# Fitting a nanobody to a DUF4180 domain

This site asks a binder to cover aromatic and aliphatic side chains while satisfying the charges and backbone polar groups among them. The target is a DUF4180 domain-containing protein from Thiotrichaceae, possibly just one domain of it, and the binder is a nanobody. All structures and binding outcomes here are computed predictions, not measurements.

Target sequence: MIMSSAKTLLAIIEIGGYPDFSALYQQAGYQVLKTNTMRKALSILNKNHPTVIVAEFIFGPTHSFVVSNIDSLLAMLASKHPETKLILFVDKTEVHHLEKLHQRYADMVKVDWLFYPIESEALFKCLIS

Starting nanobody: QVQLVESGGGLVQPGRSLRLSCAASGYDFSSYPMAWYRQAPGKQRELVASINSEGYTLYADSVKGRFTISRDNGKNTVYLQMNSLKPEDTAVYYCNVRRDDYWGQGTQVTVSS

This is the structural model for those sequences.
Amino acid sequence: MIMSSAKTLLAIIEIGGYPDFSALYQQAGYQVLKTNTMRKALSILNKNHPTVIVAEFIFGPTHSFVVSNIDSLLAMLASKHPETKLILFVDKTEVHHLEKLHQRYADMVKVDWLFYPIESEALFKCLIS
Amino acid sequence: QVQLVESGGGLVQPGRSLRLSCAASGYDFSSYPMAWYRQAPGKQRELVASINSEGYTLYADSVKGRFTISRDNGKNTVYLQMNSLKPEDTAVYYCNVRRDDYWGQGTQVTVSS
């Protein structure tokens, strides 16, 4: 087990549309890194080992296959950051897509989820657990 | 130290029900997601259902509509209500607090004519 001496949270805000939780993250004891694309998030993860990642679960039939925006993130976490907790913001209409993804990665990545609208108290509870 | 103890398994006929329990201790139970897994002989362990600290649930397709995961934070216990049991549900059932490698010993469920 690799021990971290610092508490860092990576917030991946691809769409947004919910409150800015930066103050809540700081209240939970995190230094906050923000990025607005998954490509930049993966680049950050090559050099950083955050304690928590907050990301949006986005699933769509775009392009030639049906995948979520976080499949590459989960692969990175499983291989290089197995201690990092991932908190997913999920639209309730996407539950069955989340279920399939969760079944694949539940043993490899520490995943938690919250449904929109995101309540600050629920998020804080996830952050301190 | 984290401890997870499963109970409630048994031998039942197809179409019947069982309720599994998982008693947890040694950590802040109410703050973590919990899951049920199962493993049949010769097969890989598979996720059955998960429930987070807010009570939101996720299910495997093979059990959705038949199984219900729930938690009682006052008793530090997670349940799996298993209805309309089928022979393919035969397995050892394990509860788990995520991938922290804390597993119970499991409880055997056998569904047989």

Numbering is sequential along each chain, not by an antibody scheme. In the starting model, the binder's CDR2 loop meets a target strand around Trp113 and a helix bearing Glu99 and His102. CDR1 touches target Ser129, and CDR3 reaches target Lys110. Each step modifies the template, the best design so far, and is compared with it.

## CDR2 along the strand and helices

With I51Q introduced, predicted affinity falls sharply. Binder Ile51 only grazes target Trp113, yet the variant has no reliable placement on the target. This position usually faces the nanobody core, so a polar amide may unsettle the support beneath CDR2. The starting design remains the template.

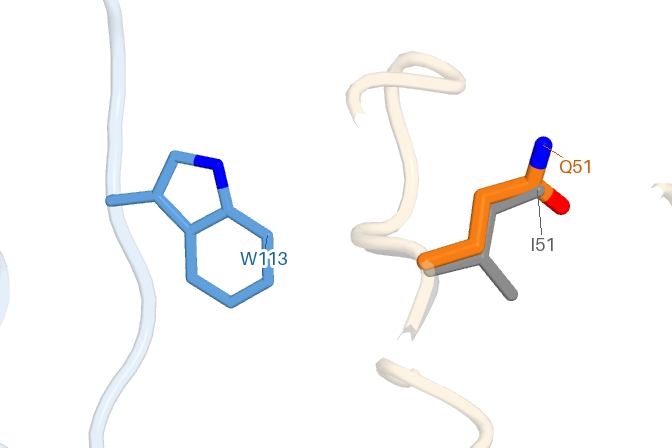
I51Q near target Trp113, with the old side chain in gray, the new in orange and target residues in blue. Each close-up shows one of several predicted models, with close polar atoms joined by dashes; the text counts only contacts that most of the models share.

The computed change in binding for Y59T is a large decrease. Binder Tyr59 hydrogen bonds to target Glu99 through its backbone, which threonine could also do, but no convincing complex emerges. That contact does not explain the loss, and Tyr59 stays.

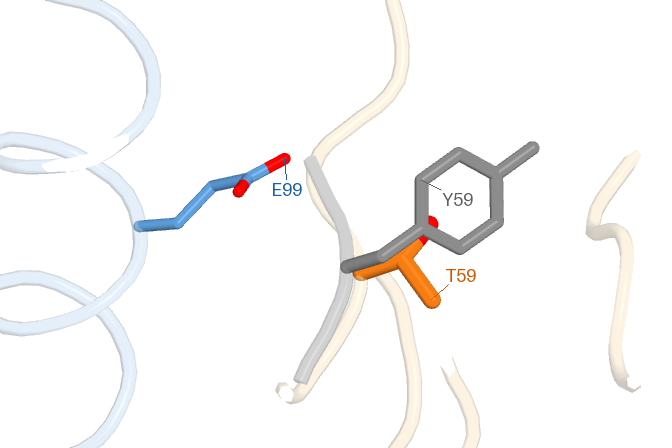
Y59T beside target Glu99.

The E54D variant is predicted to be a much worse binder than the template. Binder Glu54 rests against target Ala122, whereas the aspartate variant cannot be placed with confidence. Removing one methylene may hold the negative charge somewhere less suitable. The substitution is dropped.

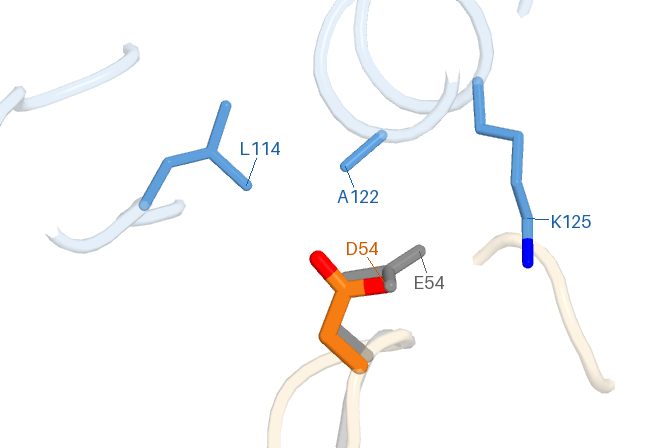
E54D with target Leu114, Ala122 and Lys125.

With L58S in place, modelled affinity drops steeply. Binder Leu58 nestles among target Leu98, Glu99, His102 and Trp113, bridging helix and strand. Serine is probably too small and polar to fill that space, and the variant lacks a dependable pose. Leucine stays.

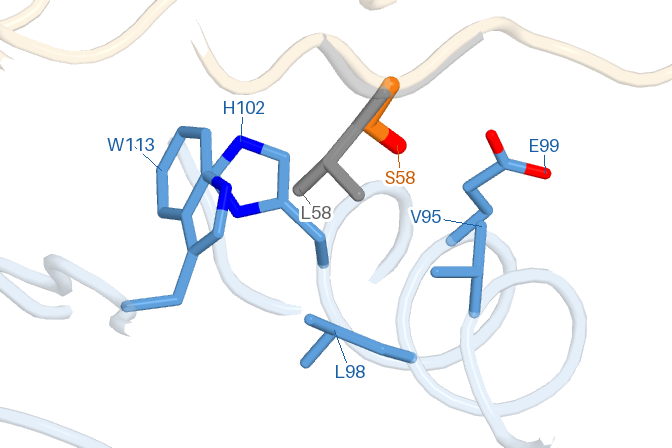
L58S laid onto the template's pose, with target Val95, Leu98, Glu99, His102 and Trp113.

## Contacts across the three loops

For R98I/R99N, the predicted effect is a large loss of binding. Binder Arg98 brushes target Val109 and Lys110, while Arg99 lies against both and hydrogen bonds to the backbone of target Pro82. The variant sheds two positive charges and has no clear binding mode. Neither substitution can be blamed alone, and neither is kept.

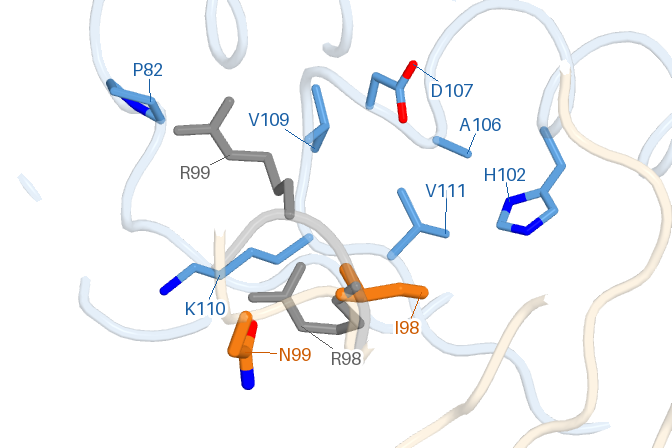
R98I/R99N laid onto the template's pose, with target residues including Pro82, Val109 and Lys110.

L58I looks like a far weaker binder than the template in the prediction. Isoleucine matches leucine in size and hydrophobicity, yet the packing between target helix and strand is not reliably recovered. Its branch sits closer to the backbone, suggesting that shape matters here. The template is unchanged.

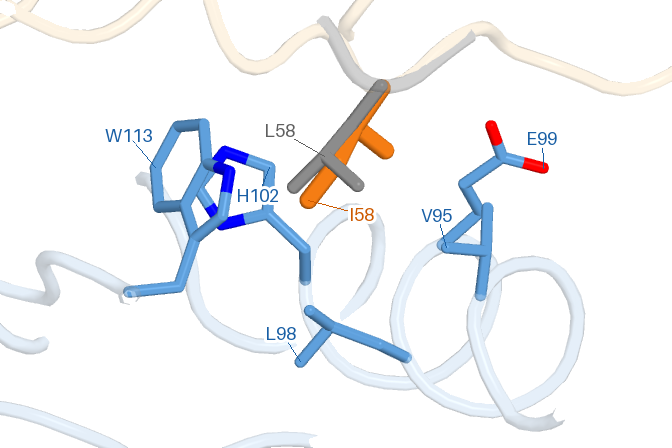
L58I overlaid on the template's pose, among target Val95, Leu98, Glu99, His102 and Trp113.

With S30Q introduced, predicted affinity holds about steady. In CDR1, Ser30 only skims target Lys125, and glutamine finds no lasting partner. Binder Ser31 and Leu47 lose their packing against target Ser129 and Ala106, respectively, at little apparent cost. The substitution is not carried forward.

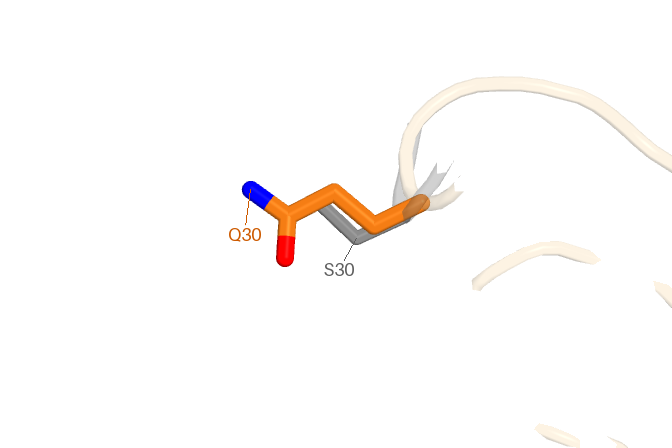
S30Q, with no target residue near enough to draw.

The modelled change in binding for N52F is a steep decrease. Binder Asn52 lies against target Trp113 and hydrogen bonds both to its backbone and to target Asp112. A bulky phenyl ring can make neither bond, which plausibly explains why no trustworthy pose remains. Asn52 is retained.

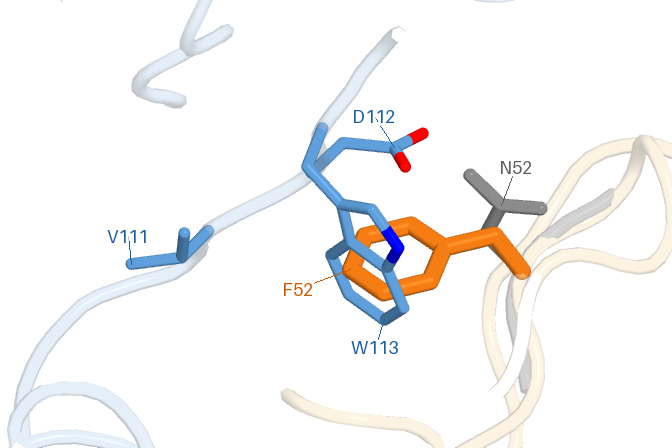
N52F laid onto the template's pose, beside target Val111, Asp112 and Trp113.

The D100Y variant is expected to bind less well than the template. Binder Asp100 forms a salt bridge with target Lys110, which neutral tyrosine cannot replace. That may account for the decline, although the variant's placement is too uncertain to interpret. Aspartate stays.

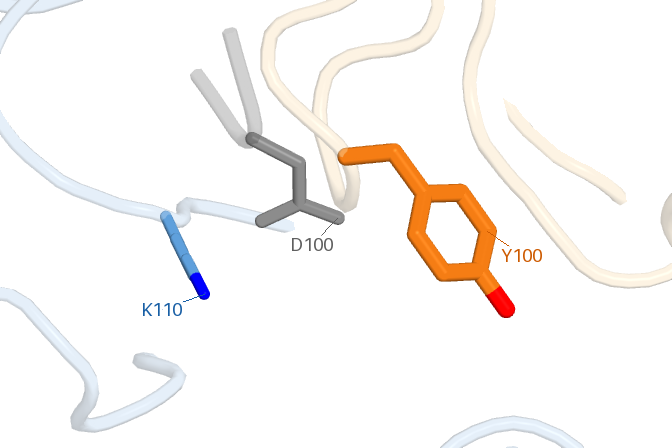
D100Y next to target Lys110.

With L58Y introduced, computed affinity falls a long way. The space that leucine occupies between target His102, Trp113 and their neighbours may be unable to accept a longer, rigid ring. No well-defined complex results, and the template stands.

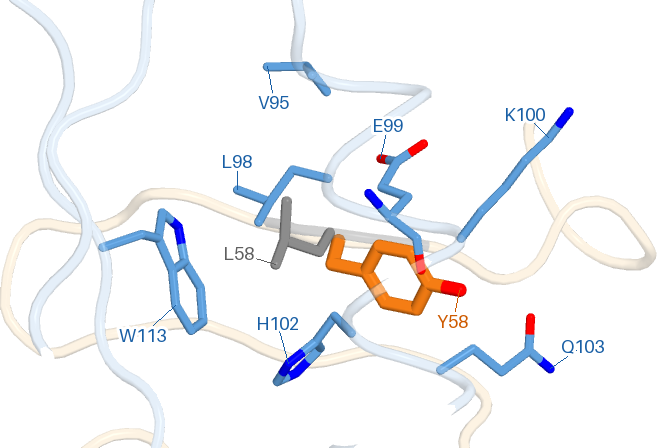
L58Y overlaid on the template's pose, with target residues including Leu98, Glu99, His102 and Trp113.

## The target strand and its neighbouring helix

The predicted change in binding for Y56F/R99Q is an increase. Binder Tyr56 touches target Phe115, while Phe56, lacking the hydroxyl, contacts both Phe115 and Trp113. In CDR3, Gln99 gives up arginine's packing and its bond to target Pro82, and bonds through its own backbone to target Lys110. Broader aromatic packing could help, as could less positive charge near a lysine, but this step cannot separate them. The double variant becomes the template.

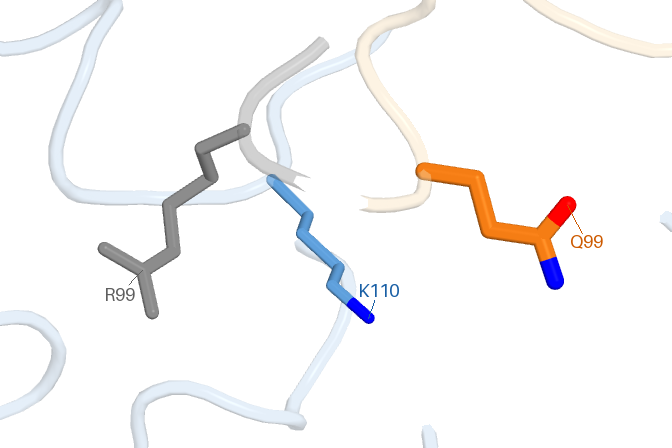
R99Q near target Lys110, with the old binder laid onto the new pose.

F56L/Y59K is modelled as a worse binder than this new template. Binder Leu56 still touches target Trp113 and Phe115, and Lys59 keeps the backbone bond to target Glu99. Binder Glu54 even gains a salt bridge to target Lys125. The contacts do not explain the decline, which could stem from losing either ring. Both substitutions are discarded.

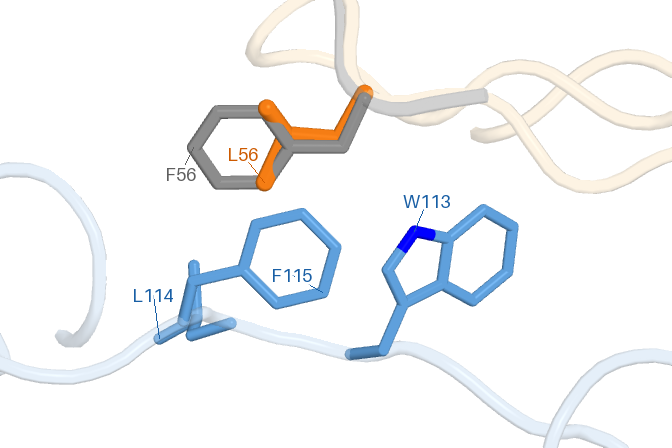
F56L with target Trp113, Leu114 and Phe115.

With I51P/L58S introduced, predicted affinity plunges, and no credible pose remains. Binder Ile51 has only a glancing contact with target Trp113, but proline removes a backbone NH and could distort the start of CDR2. Serine again removes the packing of Leu58. Since L58S alone is already very costly, proline's share is unknown. Neither is adopted.

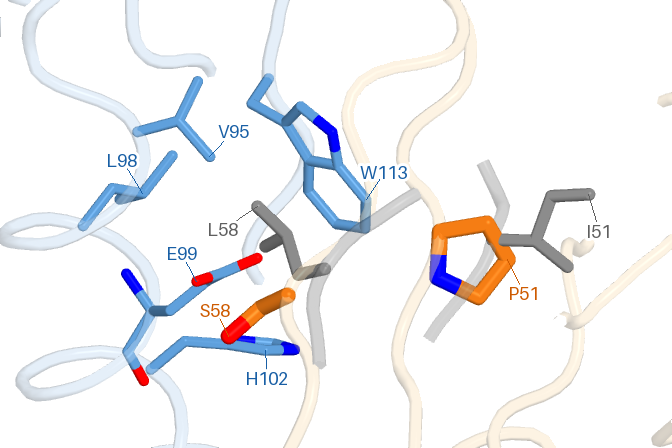
I51P/L58S laid onto the template's pose, with target Val95, Leu98, Glu99, His102 and Trp113.

For N52F on the current template, the computed result is again a large decrease in binding. The side chain that bonds to target Asp112 and Trp113 is gone, and placement is again unreliable. Y56F/R99Q evidently does not compensate, so asparagine stays.

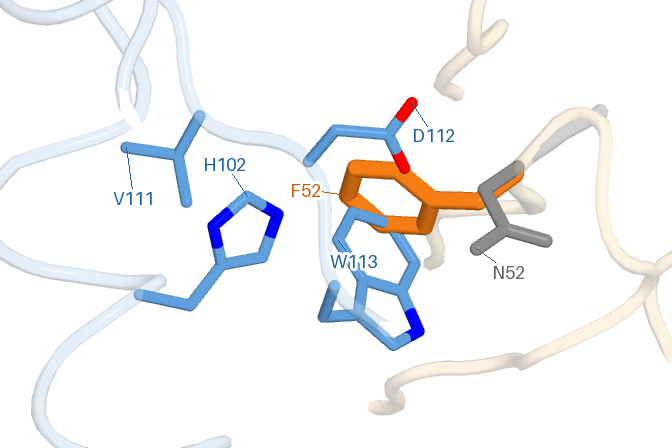
N52F overlaid on the template's pose, with target His102, Val111, Asp112 and Trp113.

The L58K variant is predicted to bind far more weakly than the template. Lysine puts a flexible, charged chain where leucine fits against target Leu98 and Trp113, and no convincing complex forms. Together with serine, isoleucine and tyrosine, it points to a need for leucine's particular nonpolar shape. The template is kept.

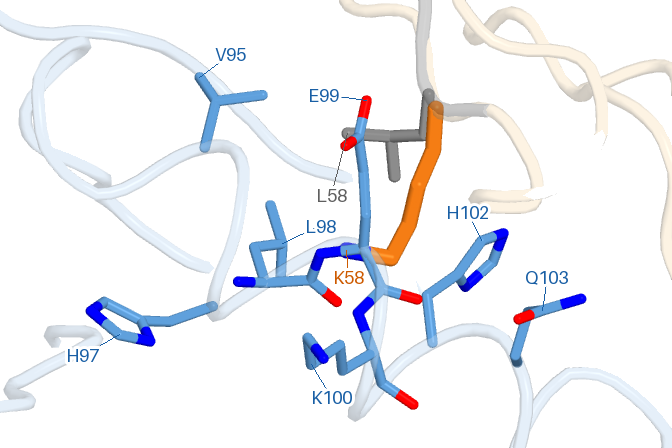
L58K laid onto the template's pose, with target residues including Leu98, Glu99 and His102.

## The rim of the site

With Q99Y introduced, predicted affinity rises. Binder Gln99 offers only a backbone bond to target Lys110. Tyr99 instead lies against target Lys85, Lys110 and Val111 and hydrogen bonds to the Val111 backbone. Tyrosine plausibly suits this patch because its ring can cover the lysines' methylene groups while its hydroxyl takes a polar partner. Elsewhere, binder Glu54 gains a salt bridge to target Lys125. This variant becomes the template.

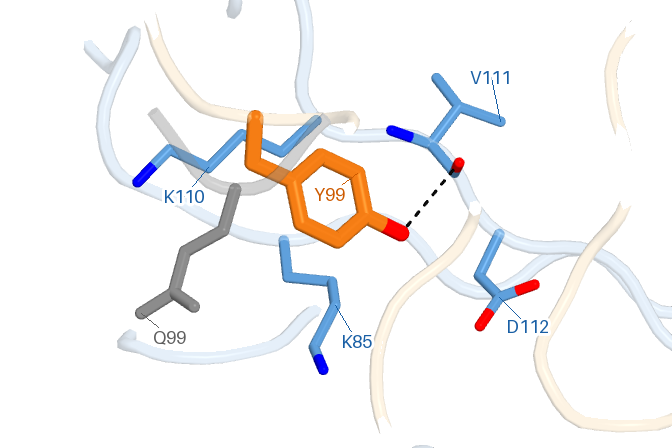
Q99Y with target Lys85, Lys110, Val111 and Asp112.

The computed change in binding for E54N is a large increase. Binder Asn54 keeps the packing against target Ala122 and trades the salt bridge with Lys125 for a hydrogen bond to the Ala122 backbone. An amide can donate to a backbone carbonyl, which a carboxylate cannot. The poor showing of similarly sized aspartate, though on an earlier template, suggests that the amide matters more than the shortening. E54N joins the template.

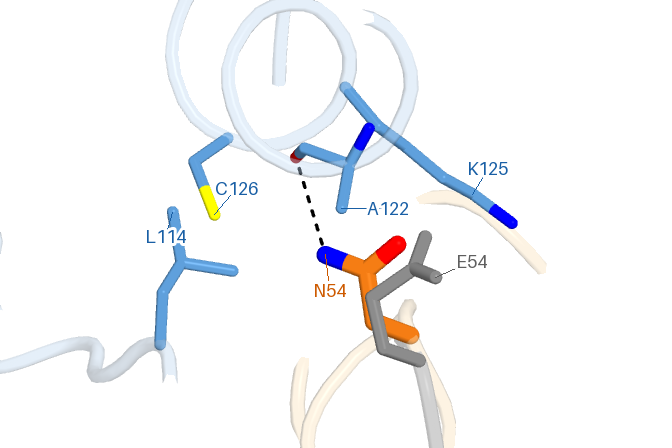
E54N with target Leu114, Ala122, Lys125 and Cys126.

Y59R looks like a poorer binder than the template in the model. The backbone bond to target Glu99 survives, but binder Leu47 loses its packing against target His102 and Gln103, and binder Ser50 no longer rests on target Trp113. The tyrosine ring may brace this face of the nanobody, a reading consistent with the threonine and lysine variants too. Tyr59 stays.

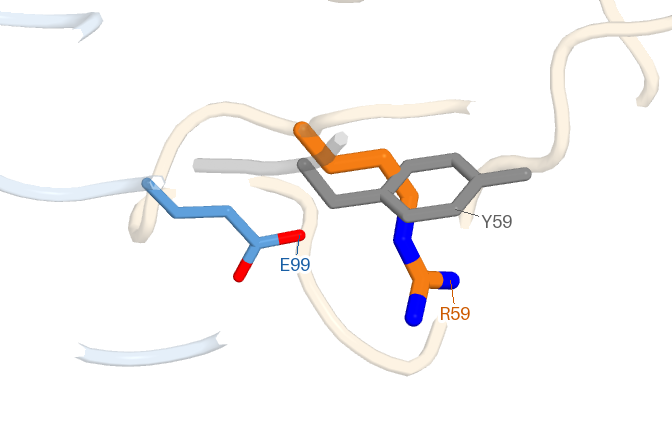
Y59R beside target Glu99.

## The whole interface

The best design overall carries E54N/Y56F/R99Y relative to the start and is predicted to bind far better, with a confidently modelled interface.

Final sequence: QVQLVESGGGLVQPGRSLRLSCAASGYDFSSYPMAWYRQAPGKQRELVASINSNGFTLYADSVKGRFTISRDNGKNTVYLQMNSLKPEDTAVYYCNVRYDDYWGQGTQVTVSS

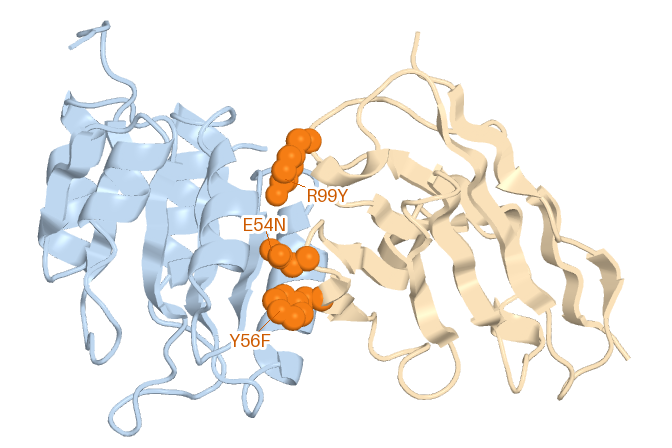
The final complex, with the target in pale blue, the binder in pale orange and side chains that differ from the start as orange spheres.

The predictions favor a binder anchored through CDR2. At its centre, Leu58 fits between the target's helix and Trp113, while Asn52 supplies a compact amide for target Asp112 and the strand backbone. Binder Ile51 and Tyr59 are best preserved, probably as structural supports. Phe56 covers target Trp113, Leu114 and Phe115, although its own contribution is never isolated.

At the rim, the predictions favor neutral side chains that both pack and hydrogen bond to the target's backbone: asparagine at binder position 54 for target Ala122, and tyrosine at 99 for target Val111. They disfavor an acid at binder position 54, even one that forms a salt bridge, along with a phenyl ring at 52, tyrosine in place of Asp100, loss of the ring at 59, and a smaller, bulkier, charged or differently branched side chain at 58.